The target is a nucleotidyltransferase domain-containing protein from Bacilli.

Target sequence: MNNYKFNEFINIARKLNDLDIIPMLMGSVGLEVVTGKSWESQDLDIHVPGDKRGWEVPPELSIFKWDEIMNVMTSMGYRLIDLHEHEFSKDGLSVEFGIIDTLPEFAGIQLEELEIHQREDVKLYLLNPKQYLCV

Starting minibinder sequence: SELEEFKEQLEYYRAMVKEIRENLDDFTPEEARALRRDVKHVALAAAIAYAFDENPSPELKKVANEALRAKREAKKALREVRSRN

In silico complex, binder last:
Amino acid sequence: MNNYKFNEFINIARKLNDLDIIPMLMGSVGLEVVTGKSWESQDLDIHVPGDKRGWEVPPELSIFKWDEIMNVMTSMGYRLIDLHEHEFSKDGLSVEFGIIDTLPEFAGIQLEELEIHQREDVKLYLLNPKQYLCV
Amino acid sequence: SELEEFKEQLEYYRAMVKEIRENLDDFTPEEARALRRDVKHVALAAAIAYAFDENPSPELKKVANEALRAKREAKKALREVRSRN
Repeated sequence: MNNYKFNEFINIARKLNDLDIIPMLMGSVGLEVVTGKSWESQDLDIHVPGDKRGWEVPPELSIFKWDEIMNVMTSMGYRLIDLHEHEFSKDGLSVEFGIIDTLPEFAGIQLEELEIHQREDVKLYLLNPKQYLCV
Repeated sequence: SELEEFKEQLEYYRAMVKEIRENLDDFTPEEARALRRDVKHVALAAAIAYAFDENPSPELKKVANEALRAKREAKKALREVRSRN
């Protein structure tokens, strides 16, 4: 994949792996990776472990290891621009963090069904095509 | 058709986003967030329809891209409403 957005996800994921976080690439960029098709994707949607209640929990508490994640993103030059959406921005690229643990209730996808993929030394989750149809 | 349904949804949601952005004082952050979530779901559905079509029309691709732009506009609307409150 020569998509600069996927490469940036890999750079972020490598640092998250150092925190013992295996992130999931979701949204339209994740869909590009899974299907091999391209369109005008602009944003990264990264899901990480958190409270399954999602938005019902205050945004500063809903994502596990949130302070560590903020330090990682800041170290890479990102700024937090929306705490409620867990959204960072750098040079016009938006990165939003979502919560893996909402998937069972939201999409019927059990956490044990998630497939770990590896790119070089980086571990990540990707939904397979069938799982994407459930989202 | 599924394509015509996406077009109708996009027309509706783009009009709603425009209404919010032009009348920030009339909407709460919660209302703008709800709209943004709805637009996000439409954009994902359109992207999925495009991605899984074996021979997608240029119009389907255009609609999928338009949906992504609408999602970005809905996010801006939410940000603007929050900044007023």

All structures and binding outcomes here are computed predictions, not measurements.

## Variant 1

With glutamine in place of Ala51 and Pro56, and lysine in place of Asp53, predicted engagement with the target fades. In the parent sequence, Ala51 nestles against target Leu31, Thr35 and Trp39, and both Ala51 and Asp53 form backbone hydrogen bonds with target Lys37. Glutamine may crowd this spot, but the variant cannot be placed reliably.

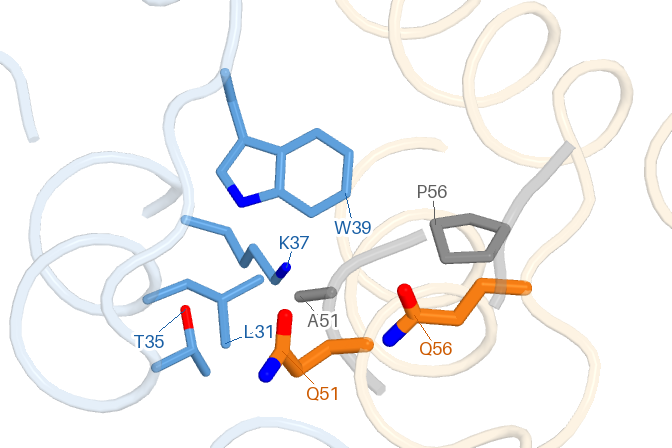
Glutamines in place of Ala51 and Pro56 near target Leu31, Thr35, Lys37 and Trp39, with old side chains gray, new ones orange and target residues blue. Dashes in these pictures mark polar contacts in a single prediction; the text follows the consensus of the predictions, so the two can differ.

## Variant 2

Leucine in place of Ala47 and glutamine in place of Leu68 send predicted binding sharply upward. On helix 2, Leu47 keeps alanine's contact with target Trp39 and also reaches Ser28 and Leu31, plausibly filling a largely hydrophobic space. On helix 3, Gln68 gives up leucine's packing against target Trp39 and Glu40. Neither substitution is tested alone, and both carry forward.

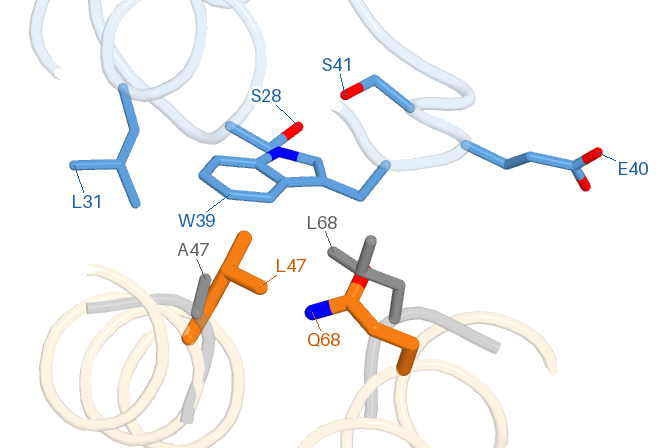
Leucine in place of Ala47 and glutamine in place of Leu68, near target Ser28, Leu31, Trp39 and Glu40.

## Variant 3

Modelled binding with valine in place of Leu44 and leucine in place of Phe52 is greatly reduced. The Phe52 ring lies among target Leu31, Thr35, Pro129, Tyr132 and Leu133, whereas leucine reaches only Leu133. Val44 loses the contact with target Gly27. The smaller side chains probably leave this surface underfilled.

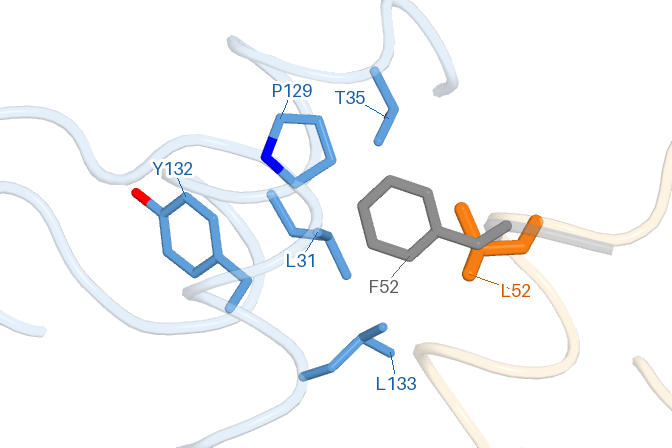
Leucine in place of Phe52, near target Leu31, Thr35, Pro129, Tyr132 and Leu133.

## Variant 4

If serine goes in place of Arg33 and asparagine in place of Arg37, the prediction is severe impairment. These helix 2 arginines form salt bridges with target Asp82 and Glu85, respectively. Their replacements make no lasting contact, suggesting that this acidic patch rewards reach and positive charge.

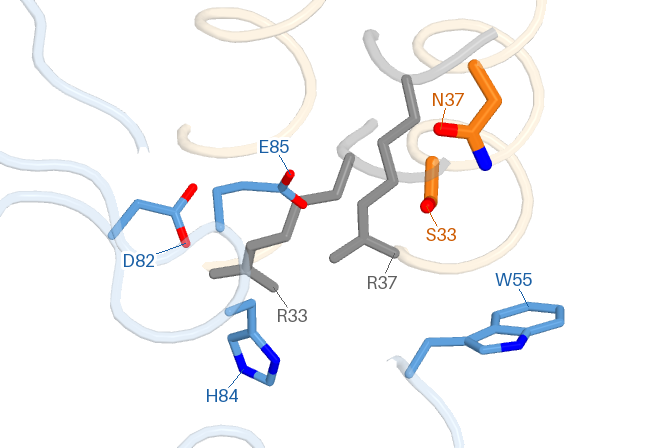
Serine in place of Arg33 and asparagine in place of Arg37, near target Trp55, Asp82, His84 and Glu85.

## Variant 5

Arginine in place of His41 and Ala45, with serine in place of Lys75, leaves the predicted hold tighter. From previously idle positions, Arg45 hydrogen-bonds to the target's Val135 backbone and Arg41 grazes target Phe106. Ser75 gives up salt bridges to target Asp43 and Glu87, which are apparently dispensable here. All three substitutions join the parent sequence.

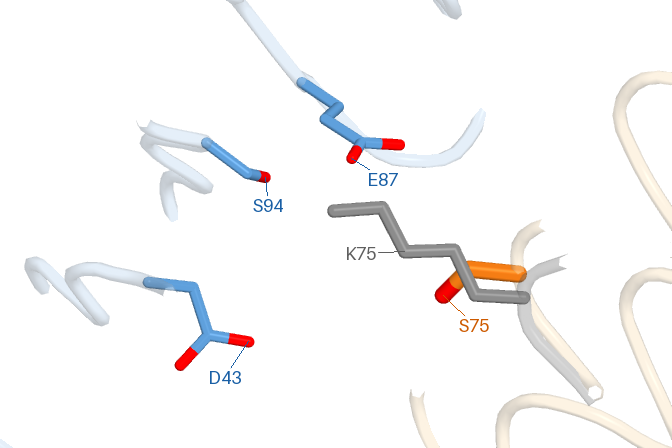
Serine in place of Lys75, near target Asp43, Glu87 and Ser94.

## Variant 6

With lysine in place of Arg37 and Arg45, and glutamate in place of Lys40, computed engagement fades markedly. The lysines lose the arginines' links to target Glu85 and Val135. Glu40 turns a salt bridge with target Glu96 into a meeting of negative charges, which probably repel.

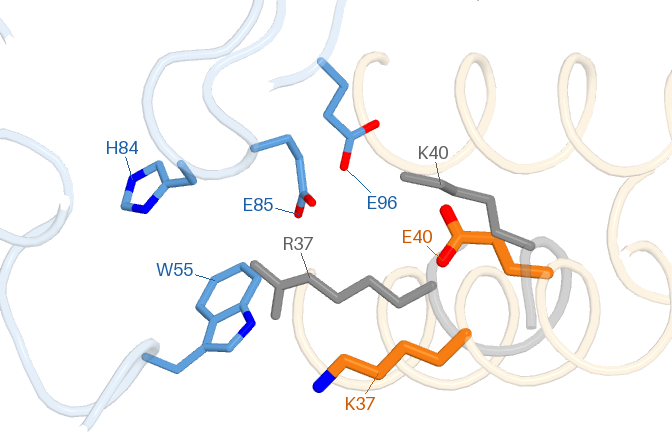
Lysine in place of Arg37 and glutamate in place of Lys40, near target Glu85 and Glu96.

## Variant 7

For lysine in place of Arg36 and glutamate in place of Arg45, the predicted direction of binding is downward. Lys36 preserves the salt bridges to target Glu85, Glu87 and Glu96. However, Glu45 cannot donate arginine's hydrogen bond to target Val135, and binder Arg37 loses its bridge to target Glu85. Either loss may contribute.

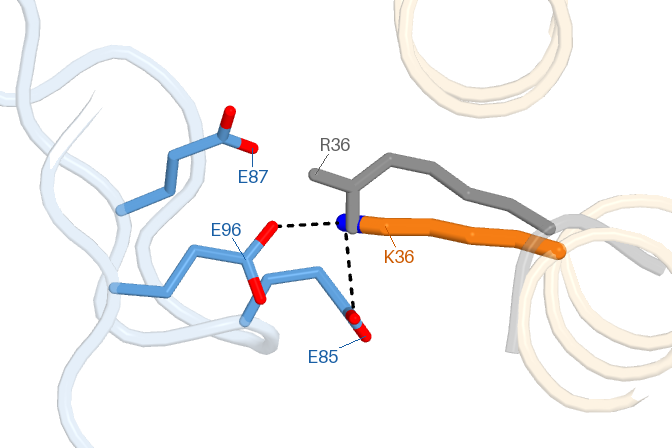
Lysine in place of Arg36, near target Glu85, Glu87 and Glu96.

## Variant 8

Expected binding with threonine in place of Arg33, glutamate in place of Arg36 and valine in place of Arg79 is much reduced. Thr33 loses the bridge to target Asp82. Glu36 trades salt bridges for likely repulsion from target Asp82, Glu85 and Glu87. Position 79 has no stable contact before or after.

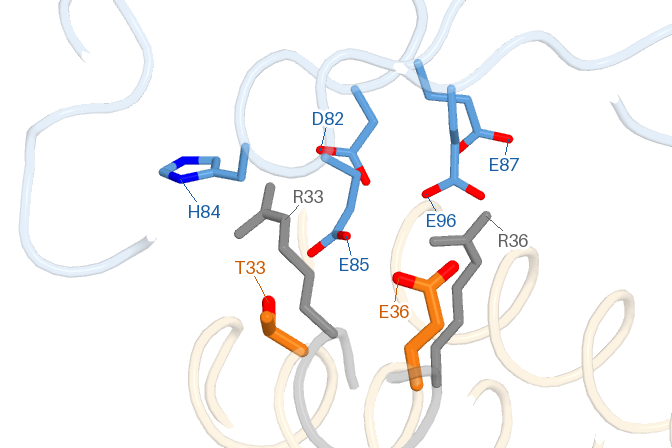
Glutamate in place of Arg36 and threonine in place of Arg33, near target Asp82, Glu85, Glu87 and Glu96.

## Variant 9

If methionine goes in place of Arg37 and alanine in place of Arg72, the computed verdict is impaired binding. Methionine is long but uncharged and loses the bridge to target Glu85, so length alone seems insufficient. Ala72 gives up only a glancing contact with target Gln42.

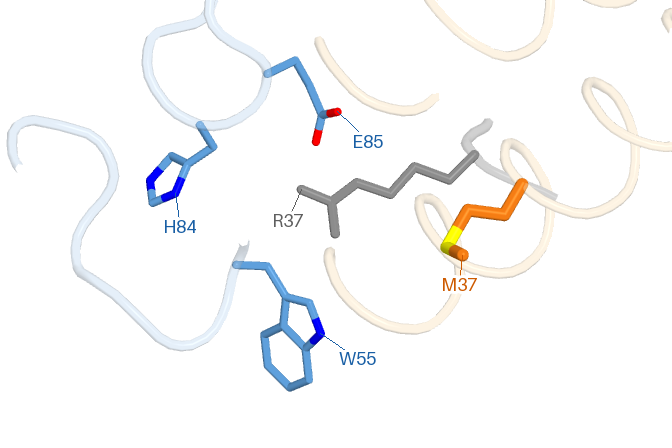
Methionine in place of Arg37, near target Trp55, His84 and Glu85.

## Variant 10

Glutamate in place of Arg37, histidine in place of Arg41 and leucine in place of Arg45 leave the modelled hold far looser. Glu37 probably repels target Glu85, arginine's former partner. The other substitutions remove a light touch on target Phe106 and the hydrogen bond to target Val135.

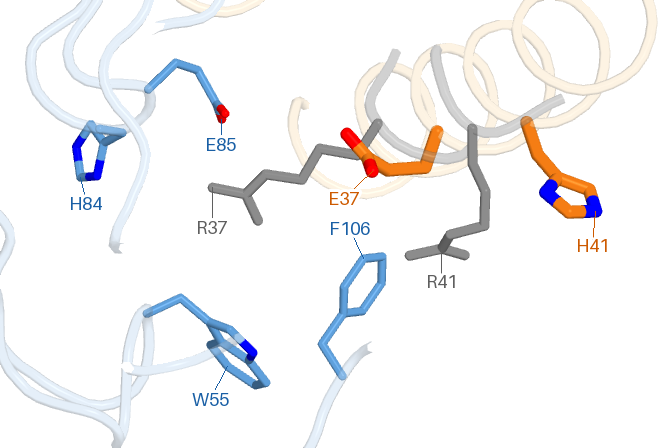
Glutamate in place of Arg37 and histidine in place of Arg41, near target Glu85 and Phe106.

## Variant 11

With lysine in place of Arg36 and arginine in place of Lys71, predicted engagement weakens. Both keep their salt bridges, Arg71 pairing with target Asp43, so their own contacts do not explain the decline. The cost may be indirect, as binder Arg37 and Arg45 let go of target Glu85 and Val135.

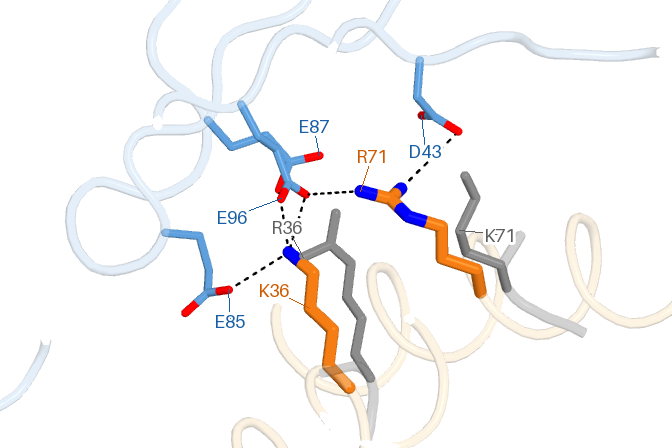
Lysine in place of Arg36 and arginine in place of Lys71, near target Asp43, Glu85, Glu87 and Glu96.

## Variant 12

Leucine in place of both Lys61 and Ala67 moves predicted binding upward. Neither original residue holds the target, and of the leucines only Leu61 brushes target Trp39, so direct contacts explain little. Helix 3 may settle differently, since its Asn65 now hydrogen-bonds to the target's Glu40 backbone. Binder Lys40 also gains a bridge to target Asp45. Both leucines carry forward.

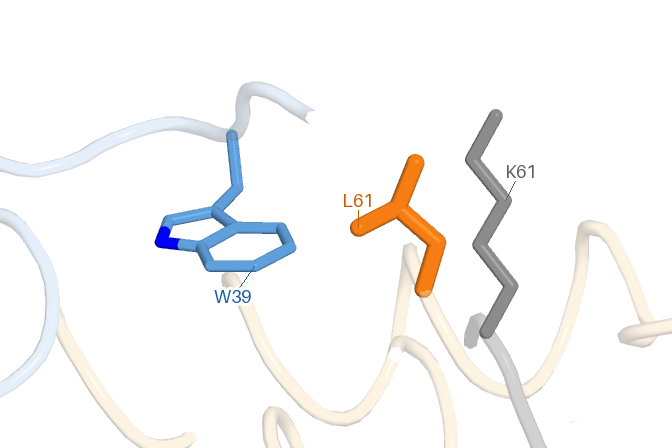
Leucine in place of Lys61, near target Trp39.

## Variant 13

Computed binding with tyrosine in place of Lys40, and arginine in place of Gln68 and Lys71, is reduced. Tyr40 exchanges bridges to target Asp45 and Glu96 for a hydrogen bond to Asp45 and packing against Phe106. Arg68 bonds to the target's Glu40 backbone as binder Asn65 releases it, and Arg71 adds a bridge to target Glu96. These trades reveal no clear cause.

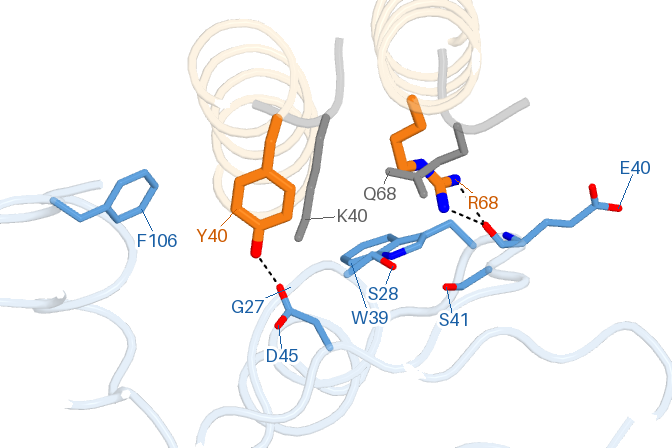
Tyrosine in place of Lys40 and arginine in place of Gln68, near target Glu40, Asp45 and Phe106.

## Variant 14

If tryptophan goes in place of Lys40 and glycine in place of Arg45, the prediction is essentially no change. Their links to target Asp45, Glu96 and Val135 weaken or vanish. New bonds from binder Gln68 to target Ser28, and binder Arg72 to target Glu87 and Ser94, may compensate. The parent sequence stays.

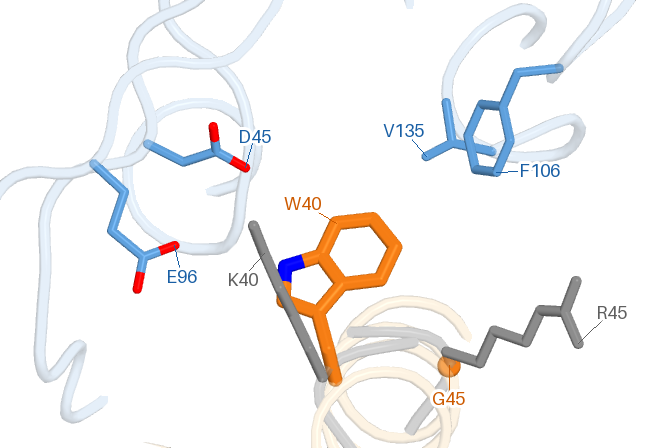
Tryptophan in place of Lys40 and glycine in place of Arg45, near target Asp45, Glu96 and Val135.

## Variant 15

Lysine in place of Arg36 and glutamine in place of Lys40 leave the expected hold about as it was. Lys36 still pairs with target Glu85 and Glu96, though not Glu87, while Gln40 only skims lysine's partners, target Asp45 and Glu96. Positive charge at position 40 appears optional. Neither substitution is kept.

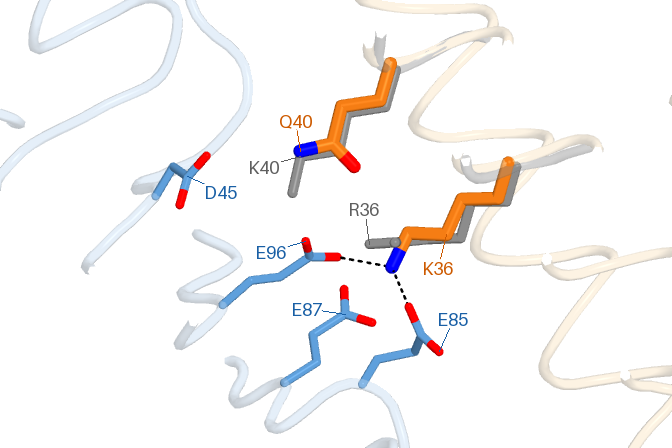
Lysine in place of Arg36 and glutamine in place of Lys40, near target Asp45, Glu85, Glu87 and Glu96.

## Variant 16

With histidine in place of Lys40, isoleucine in place of Arg69 and asparagine in place of Arg82, modelled engagement remains roughly steady. Each position loses its salt bridges, including Arg69's to target Glu40 and Arg82's to target Asp82 and Glu85. Binder Arg33 picks up target Asp82 and His84, perhaps covering for Arg82. The parent sequence is retained.

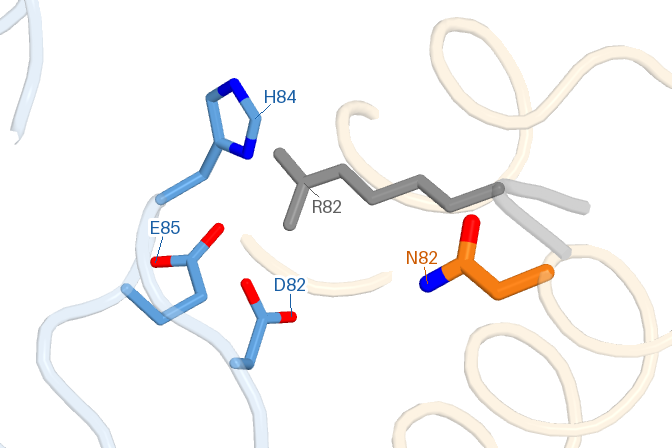
Asparagine in place of Arg82, near target Asp82, His84 and Glu85.

## Variant 17

For methionine in place of Tyr50 and glutamate in place of Asn65, predicted binding heads downward. Methionine rests against target Trp39 as tyrosine does. Glu65 loses asparagine's packing and hydrogen bond at target Glu40, plausibly because glutamate has no donor to offer that backbone.

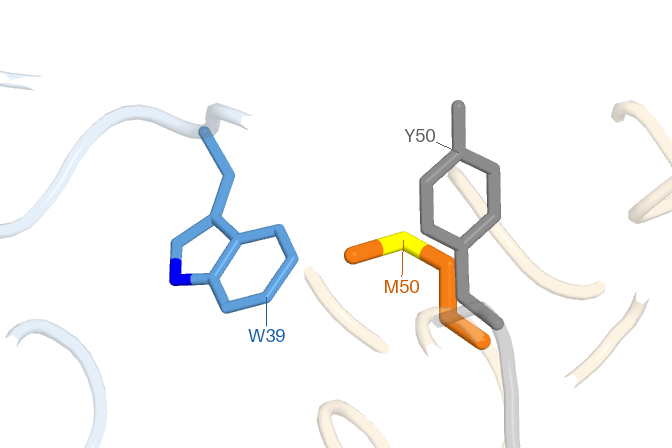
Methionine in place of Tyr50, near target Trp39.

## Final design

Variant 12 is the best overall, with a confidently modelled interface and far better predicted binding than the start. It carries Arg41, Arg45, Leu47, Leu61, Leu67, Gln68 and Ser75.

Final sequence: SELEEFKEQLEYYRAMVKEIRENLDDFTPEEARALRRDVKRVALRALIAYAFDENPSPELLKVANELQRAKREASKALREVRSRN

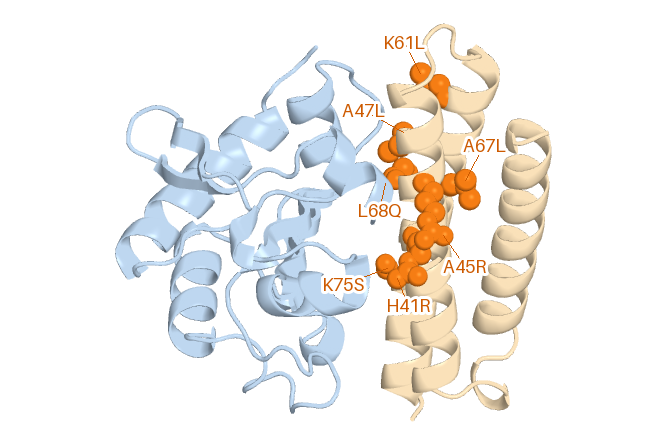
The final complex, with the target pale blue, the binder pale orange and side chains that differ from the start as orange spheres.

## What the predictions favor

Because substitutions come in groups, individual roles are inferred. The predictions favor substantial hydrophobic side chains on binder helix 2: Leu44 against target Gly27, Leu47 against target Trp39, and Ile48 and aromatic Phe52 around target Leu31. Position 51 seems best kept small.

They also favor long, positive side chains at binder positions 33, 36 and 37, facing target Asp82, Glu85, Glu87 and Glu96. Arginine is the safest choice, although Arg37 has no steady contact in the final model. On helix 3, Asn65 supplies a hydrogen-bond donor for the target's Glu40 backbone, and Lys71 pairs with target Asp43.

Binder positions 40, 45, 69 and 82 tolerate neutral residues in some combinations. The clearest things to avoid are negative charge at 36, 37 or 40, short neutral residues at both 33 and 37, and shrinking Leu44 and Phe52 together.